Engineer: The surface this nanobody covers is a helical stretch, rich in aromatic and charged side chains, and the strands beside it. It belongs to a DUF5348 domain-containing protein from Nocardiopsis.

The target sequence is: MTGTLITKKSDIPASGRLGVWQGGEFSWYPHDAHEGYYYCQILGDGGDVVWRTTFDGRFLRELIMWKVERGLFRRRCEPLHTTQQVTRDR

The starting nanobody is: QVQLVESGGGLVQPGGSLRLSCAASGFTFSDYIMNWYRQVPGQGLEWVTSIFSPRVASYADSVKGRFTVSRDNPKSTVSLQMNSLKPEDTGVYYCMALDKETLLLQHWGQGTQVTVSS

A model of the two together, with the target as the first chain:
Amino acid sequence: MTGTLITKKSDIPASGRLGVWQGGEFSWYPHDAHEGYYYCQILGDGGDVVWRTTFDGRFLRELIMWKVERGLFRRRCEPLHTTQQVTRDR
Amino acid sequence: QVQLVESGGGLVQPGGSLRLSCAASGFTFSDYIMNWYRQVPGQGLEWVTSIFSPRVASYADSVKGRFTVSRDNPKSTVSLQMNSLKPEDTGVYYCMALDKETLLLQHWGQGTQVTVSS
């Protein structure tokens, strides 16, 4: 199975990406130095990062559910692209 | 017209407390993440805290355990209780509303001065 349907907070994986209703993509993955926090970003239609922040996991899950429930994020959560996860040697 | 108005700043001794307030108008308050930032002298703008809902908030490590953010959605206000204040907490504190729908649209208040000095 290549994706997860988000219907409740417990469905949200530790990393992933969700399509945005009007285009683009929201993605997240664990912070490498701050336990319990996540890097989060929005990618535009061209694939460039247009917004980045960090959220703790509880805040992140509330945001994802709020947007999924309103149809602003797609429900299918797909695995992260490899390049979004690999920043360790930079 | 969107408006954010901070209040409650002032001069306080180290170890003291202040409560900041931010009154919002012109937008649907519950659709926004409310944030506090501060401009510390000689440094850039620093994130302090964010609050998604009355029970869901996040804090910078430098303020955890000393600061508590709260929001009152019916009154369209967000508050910051600052305890155990230190000289390094001195700065201009800004309220910022971030649109949950886009995560890009921001509204900023004018700021309120907090001075912690012996």

Analyst: Every structure here is predicted, and every change in binding is a model's estimate, not a measurement. Numbering runs sequentially along each chain, with no antibody scheme. Swaps are always in the binder, and the baseline is the best design so far.

Engineer: Take D31->N/I51->L. In CDR1, D31 rests against target W66, while I51 in CDR2 only grazes target F59.

Analyst: That mutant is inferior by the score, and its placement is uncertain. Both swaps are mild, though one removes a charge, and the contacts don't explain the loss.

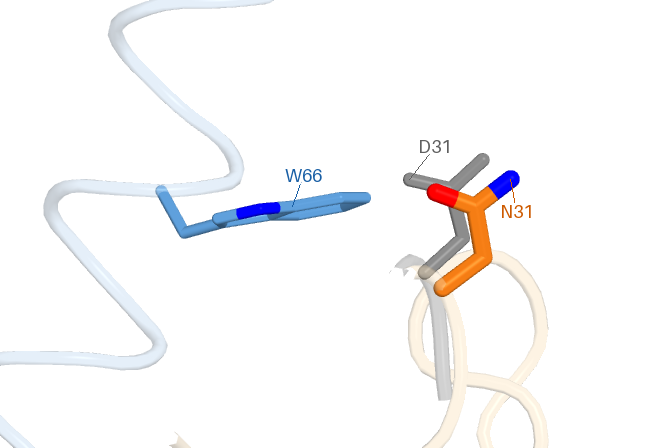
D31->N beside target W66, with the old side chain gray, the new one orange and the target blue. Dashes in these pictures mark polar contacts in a single prediction; the text counts only contacts that most of the models share.

Engineer: What about D31->E/L103->F? D31 meets target W66. L103, in CDR3, nestles among target F26, I42, W51 and L63, and hydrogen-bonds to W51 through the backbone.

Analyst: By the score it is inferior, with no reliable pose. A rigid ring may fit that hydrophobic pocket less well, but the longer acid could also be responsible.

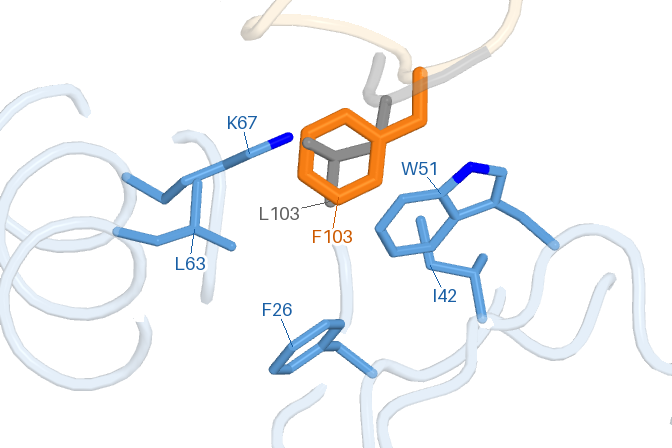
L103->F among target F26, I42, W51, L63 and K67.

Engineer: And V56->Y/K100->S? V56 in CDR2 lies against target R58, F59 and E62. K100 in CDR3 touches target W66 and makes a backbone hydrogen bond to K67.

Analyst: The score rates it inferior, and no dependable arrangement emerges. Tyrosine may be too bulky against the helix, though serine's part can't be separated out.

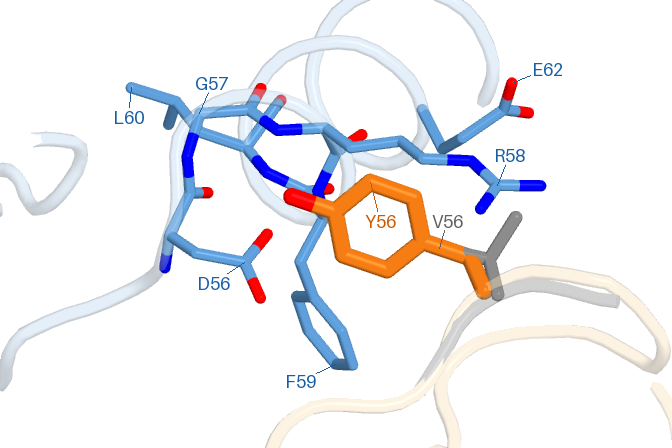
V56->Y laid onto the baseline pose near target R58, F59 and E62.

Engineer: Suppose it's I51->M/V56->Y, changing the light touch on target F59 and the valine against the helix.

Analyst: Far inferior by the score, without a trustworthy pose. Tyrosine is again a suspect, but methionine might also disturb the base of CDR2.

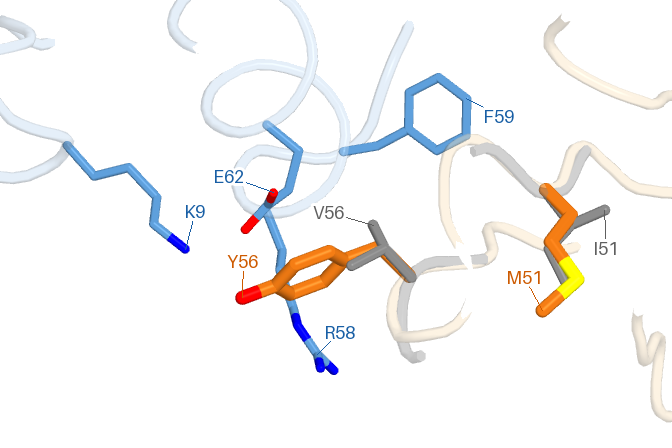
I51->M/V56->Y laid onto the baseline pose near target R58, F59 and E62.

Engineer: How does I51->V/L103->W fare? I51 skims target F59, and L103 occupies the pocket by target W51.

Analyst: It comes out far inferior by the score, and the model can't place it with confidence. Tryptophan plausibly overfills the pocket, although the valine isn't tested alone.

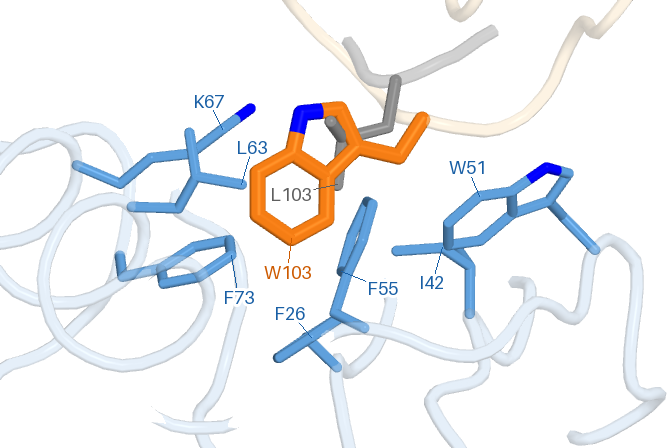
L103->W among target F26, I42, W51, F55 and L63.

Engineer: Consider I51->R/S58->I. I51 hardly reaches target F59, while S58 in CDR2 hydrogen-bonds to target D56.

Analyst: The score puts this far inferior, with the binding mode unresolved. Isoleucine has no hydroxyl for that bond, and arginine brings charge to a hydrophobic position. Either could hurt.

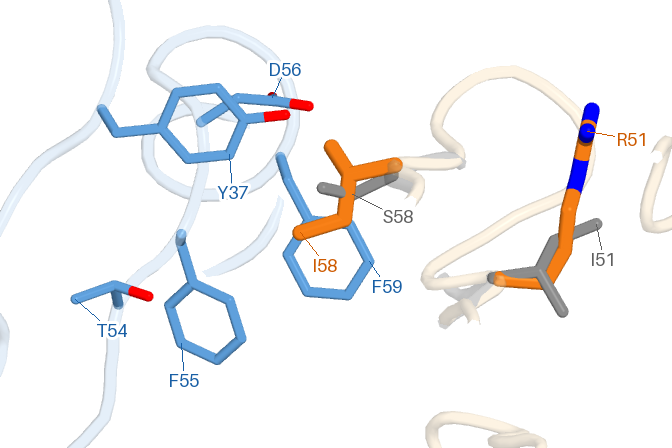
I51->R/S58->I laid onto the baseline pose near target Y37, D56 and F59.

Engineer: What of P54->D/K100->A? P54 in CDR2 has no steady partner, and K100 meets target W66 and K67.

Analyst: This mutant is superior by the score and becomes the baseline. D54 forms a salt bridge with target R70, and both touches and hydrogen-bonds to W66. A100 keeps the lysine's contacts, so the long side chain seems dispensable.

The pose shifts too. Binder W47, in the framework, gains target Y37, D56 and R58, while binder S58 loses its bond to D56. Adding an acid and removing a base probably suits the positive patch at target K67 and R70, but neither swap is isolated.

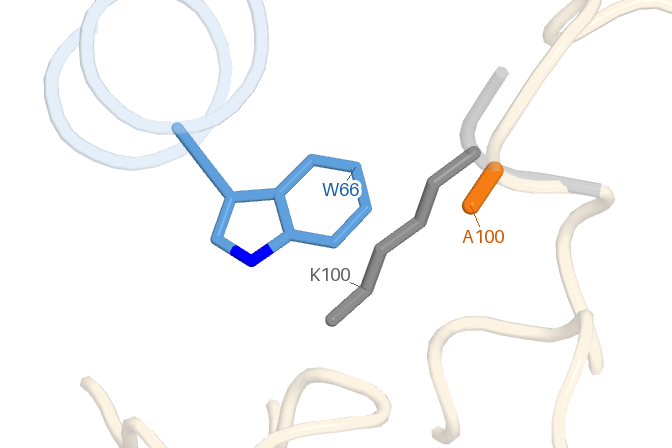
K100->A beside target W66.

Engineer: From there, take L103->F/L104->Y in CDR3. L103 now touches target F26, W51, L63 and K67, and L104 touches target V50 and W51.

Analyst: By the score, that is far inferior. F103 stays in the pocket but loses the backbone bond to target W51, and Y104 finds no lasting partner. The binder moves, and its W47 lets go of target Y37 and D56. Two rings may be more than this strand accommodates.

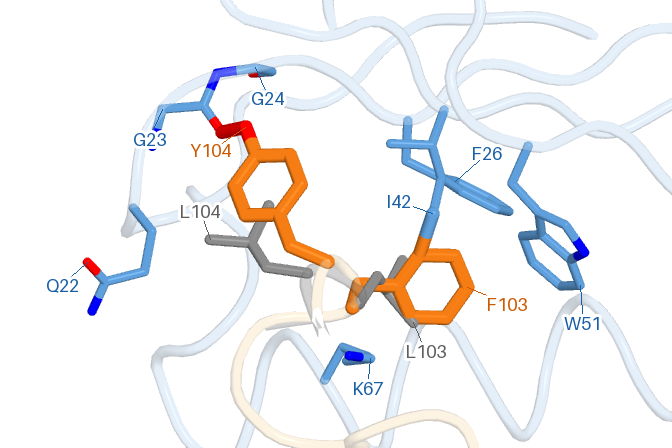
L103->F/L104->Y near target F26, I42, W51 and K67, with the old binder laid onto the new pose.

Engineer: And D54->P/A57->T? D54 holds target W66 and R70, while A57 in CDR2 has no regular contact.

Analyst: The result is far inferior by the score. Proline loses both partners, and T57 merely brushes target D56, R58 and F59. The pose shifts, giving up binder W47's new contacts. Since A100 remains, this suggests D54 matters, though threonine may share the blame.

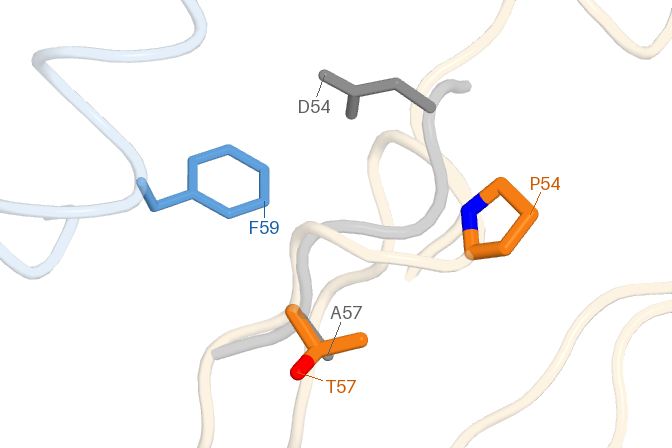
D54->P/A57->T near target F59, with the old binder laid onto the new pose.

Engineer: What does V56->Y do alone? In this baseline, the valine only just reaches target E62.

Analyst: Alone it is far inferior by the score and has no convincing pose. Here tyrosine itself is responsible. Even a lightly touching residue may have little room to grow.

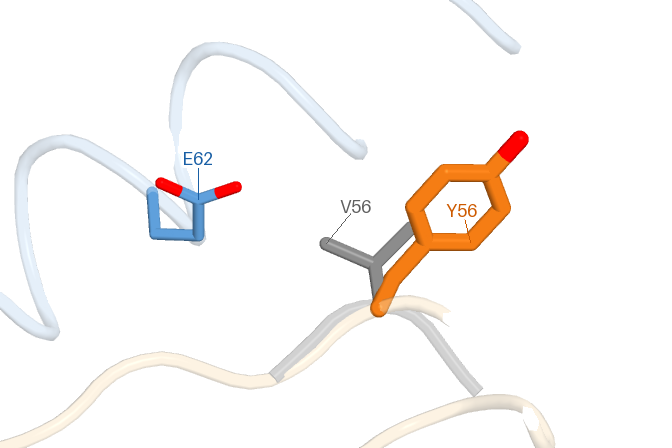
V56->Y laid onto the baseline pose beside target E62.

Engineer: Take S50->E/F52->Y in CDR2. S50 sits against target F59, and F52 spans target F59, E62, L63 and W66.

Analyst: The score judges it far inferior, and its position is unclear. Both swaps add polar groups to a largely hydrophobic face, where shedding water is probably costly. Target E62 might also repel the new acid.

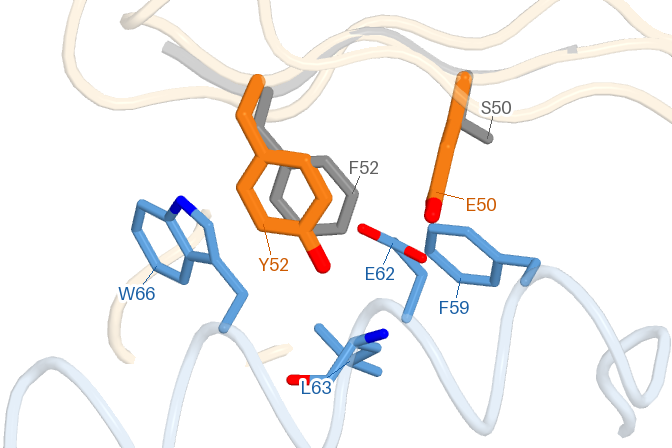
S50->E/F52->Y laid onto the baseline pose near target F59, E62, L63 and W66.

Engineer: How about V56->Y/L104->P? V56 grazes target E62, and L104 leans on target V50 and W51.

Analyst: That pair is far inferior by the score. Y56 does settle against target E62, but in a shifted pose where binder W47 loses target Y37, D56 and R58. P104 keeps only target V50. Fitting the tyrosine may cost contacts elsewhere, and proline may constrain the loop.

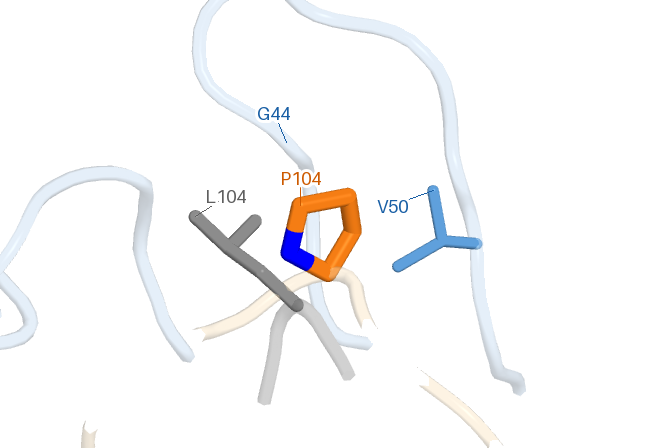
L104->P near target G44 and V50, with the old binder laid onto the new pose.

Engineer: And just F52->V, at the ring that covers target F59, E62, L63 and W66?

Analyst: Far inferior, by the score, with no secure placement. Valine is hydrophobic too, so the likely problem is reach: it can't cover successive helical turns as phenylalanine does.

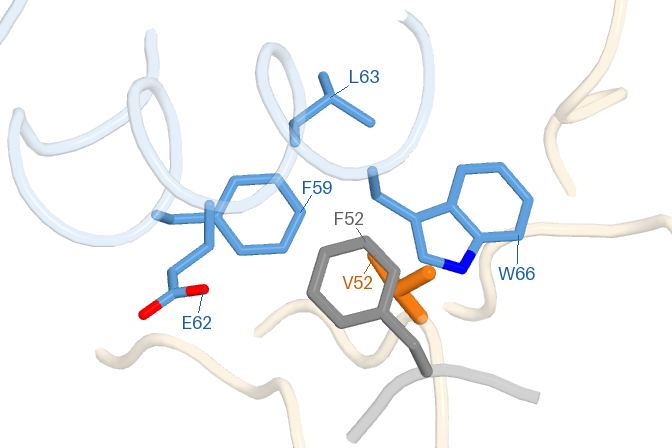
F52->V facing target F59, E62, L63 and W66.

Engineer: What happens with L98->M/L103->E? L98 in CDR3 contacts target F55 and F59, and L103 contacts target F26, W51, L63 and K67.

Analyst: On the score it is far inferior. M98 keeps both partners. E103 gains a salt bridge to target K67 but abandons the hydrophobic residues and the backbone bond. One charge pair probably can't repay an emptied pocket.

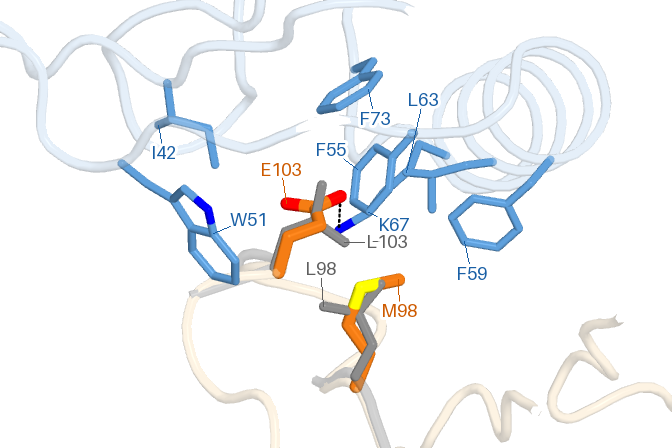
L98->M/L103->E among target I42, W51, F55, F59, L63 and K67.

Engineer: Consider L104->I, where the leucine lies against target V50 and W51.

Analyst: Isoleucine is superior by the score, so it joins the baseline. It keeps target W51 and trades V50 for I42, while binder W47 adds side-chain contact with target Y37. With size unchanged, the different branching presumably suits the strand better.

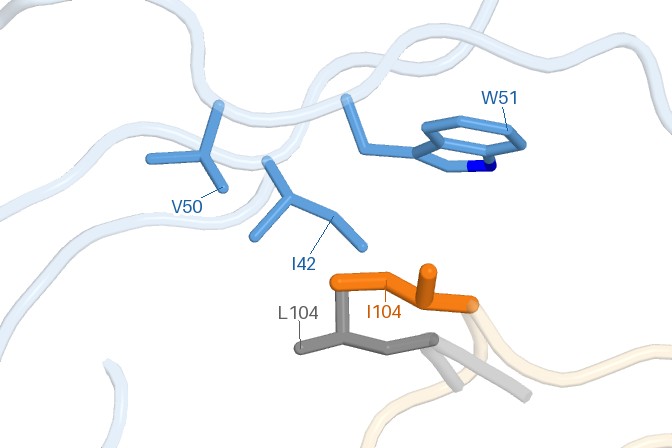
L104->I beside target I42, V50 and W51.

Engineer: And V56->Y on this baseline, where the valine rests against target E62?

Analyst: The score finds it far inferior, and the pose is uncertain. Crowding near the helix remains the likely reason.

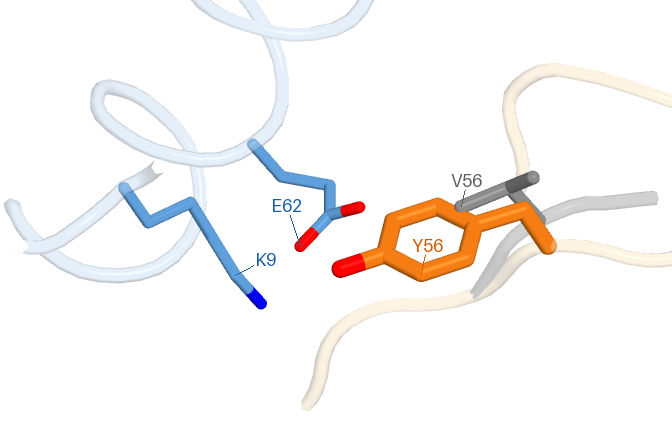
V56->Y laid onto the baseline pose near target K9 and E62.

Engineer: What about V56->Y/I104->G? V56 meets target E62, and I104 meets target I42 and W51.

Analyst: This is far inferior by the score, again without a settled pose. Tyrosine alone does similar damage, so it says little about glycine.

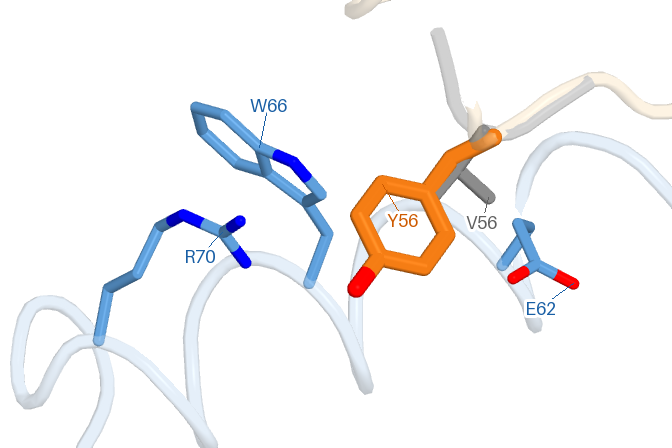
V56->Y laid onto the baseline pose near target E62, W66 and R70.

Engineer: And S58->A/I104->G? S58 now sits against target E62, and I104 against target I42 and W51.

Analyst: By the score this mutant is superior, and both swaps are kept. A58 retains target E62. G104 gives up side-chain contacts but makes a backbone hydrogen bond to target W51. Binder L105 now reaches W51, and binder Q106 hydrogen-bonds to target T53. Binder L45 replaces W47 in bonding to target Y37, while binder I33 loses target F59. Glycine's flexibility may let CDR3 lie along the strand, though alanine could contribute.

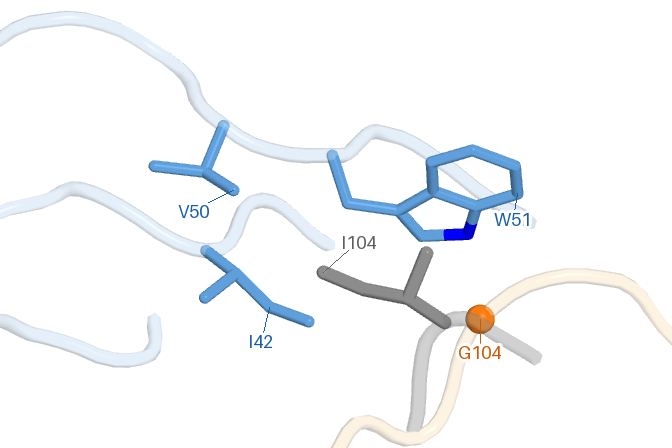
I104->G beside target I42, V50 and W51.

Engineer: Which design is best overall?

Analyst: That last one, carrying P54->D/S58->A/K100->A/L104->G relative to the start. It is far superior to the starting design by the score, and its predicted interface is confident.

Its sequence is: QVQLVESGGGLVQPGGSLRLSCAASGFTFSDYIMNWYRQVPGQGLEWVTSIFSDRVAAYADSVKGRFTVSRDNPKSTVSLQMNSLKPEDTGVYYCMALDAETLGLQHWGQGTQVTVSS

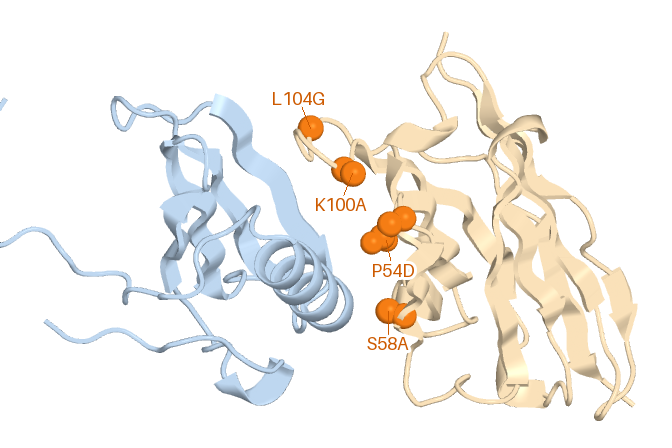
The final complex, with the target pale blue, the binder pale orange and the side chains that differ from the start as orange spheres.

Engineer: So what does this target want from a binder?

Analyst: The predictions favor hydrophobic cover for the target's helical face, from binder W47, F52 and L98, and a leucine at binder 103 for the pocket of target F26, I42 and L63. They favor an acid at binder 54, facing target W66 and R70. Small residues suit binder 56, 58, 100 and 104, with backbone hydrogen bonds to target K67 and W51, although several of those preferences rest on paired swaps.

The clearest things to avoid are tyrosine at binder 56 and shrinking F52 to valine. Paired swaps also argue against rings or an acid at binder 103, and against added polarity facing target F59.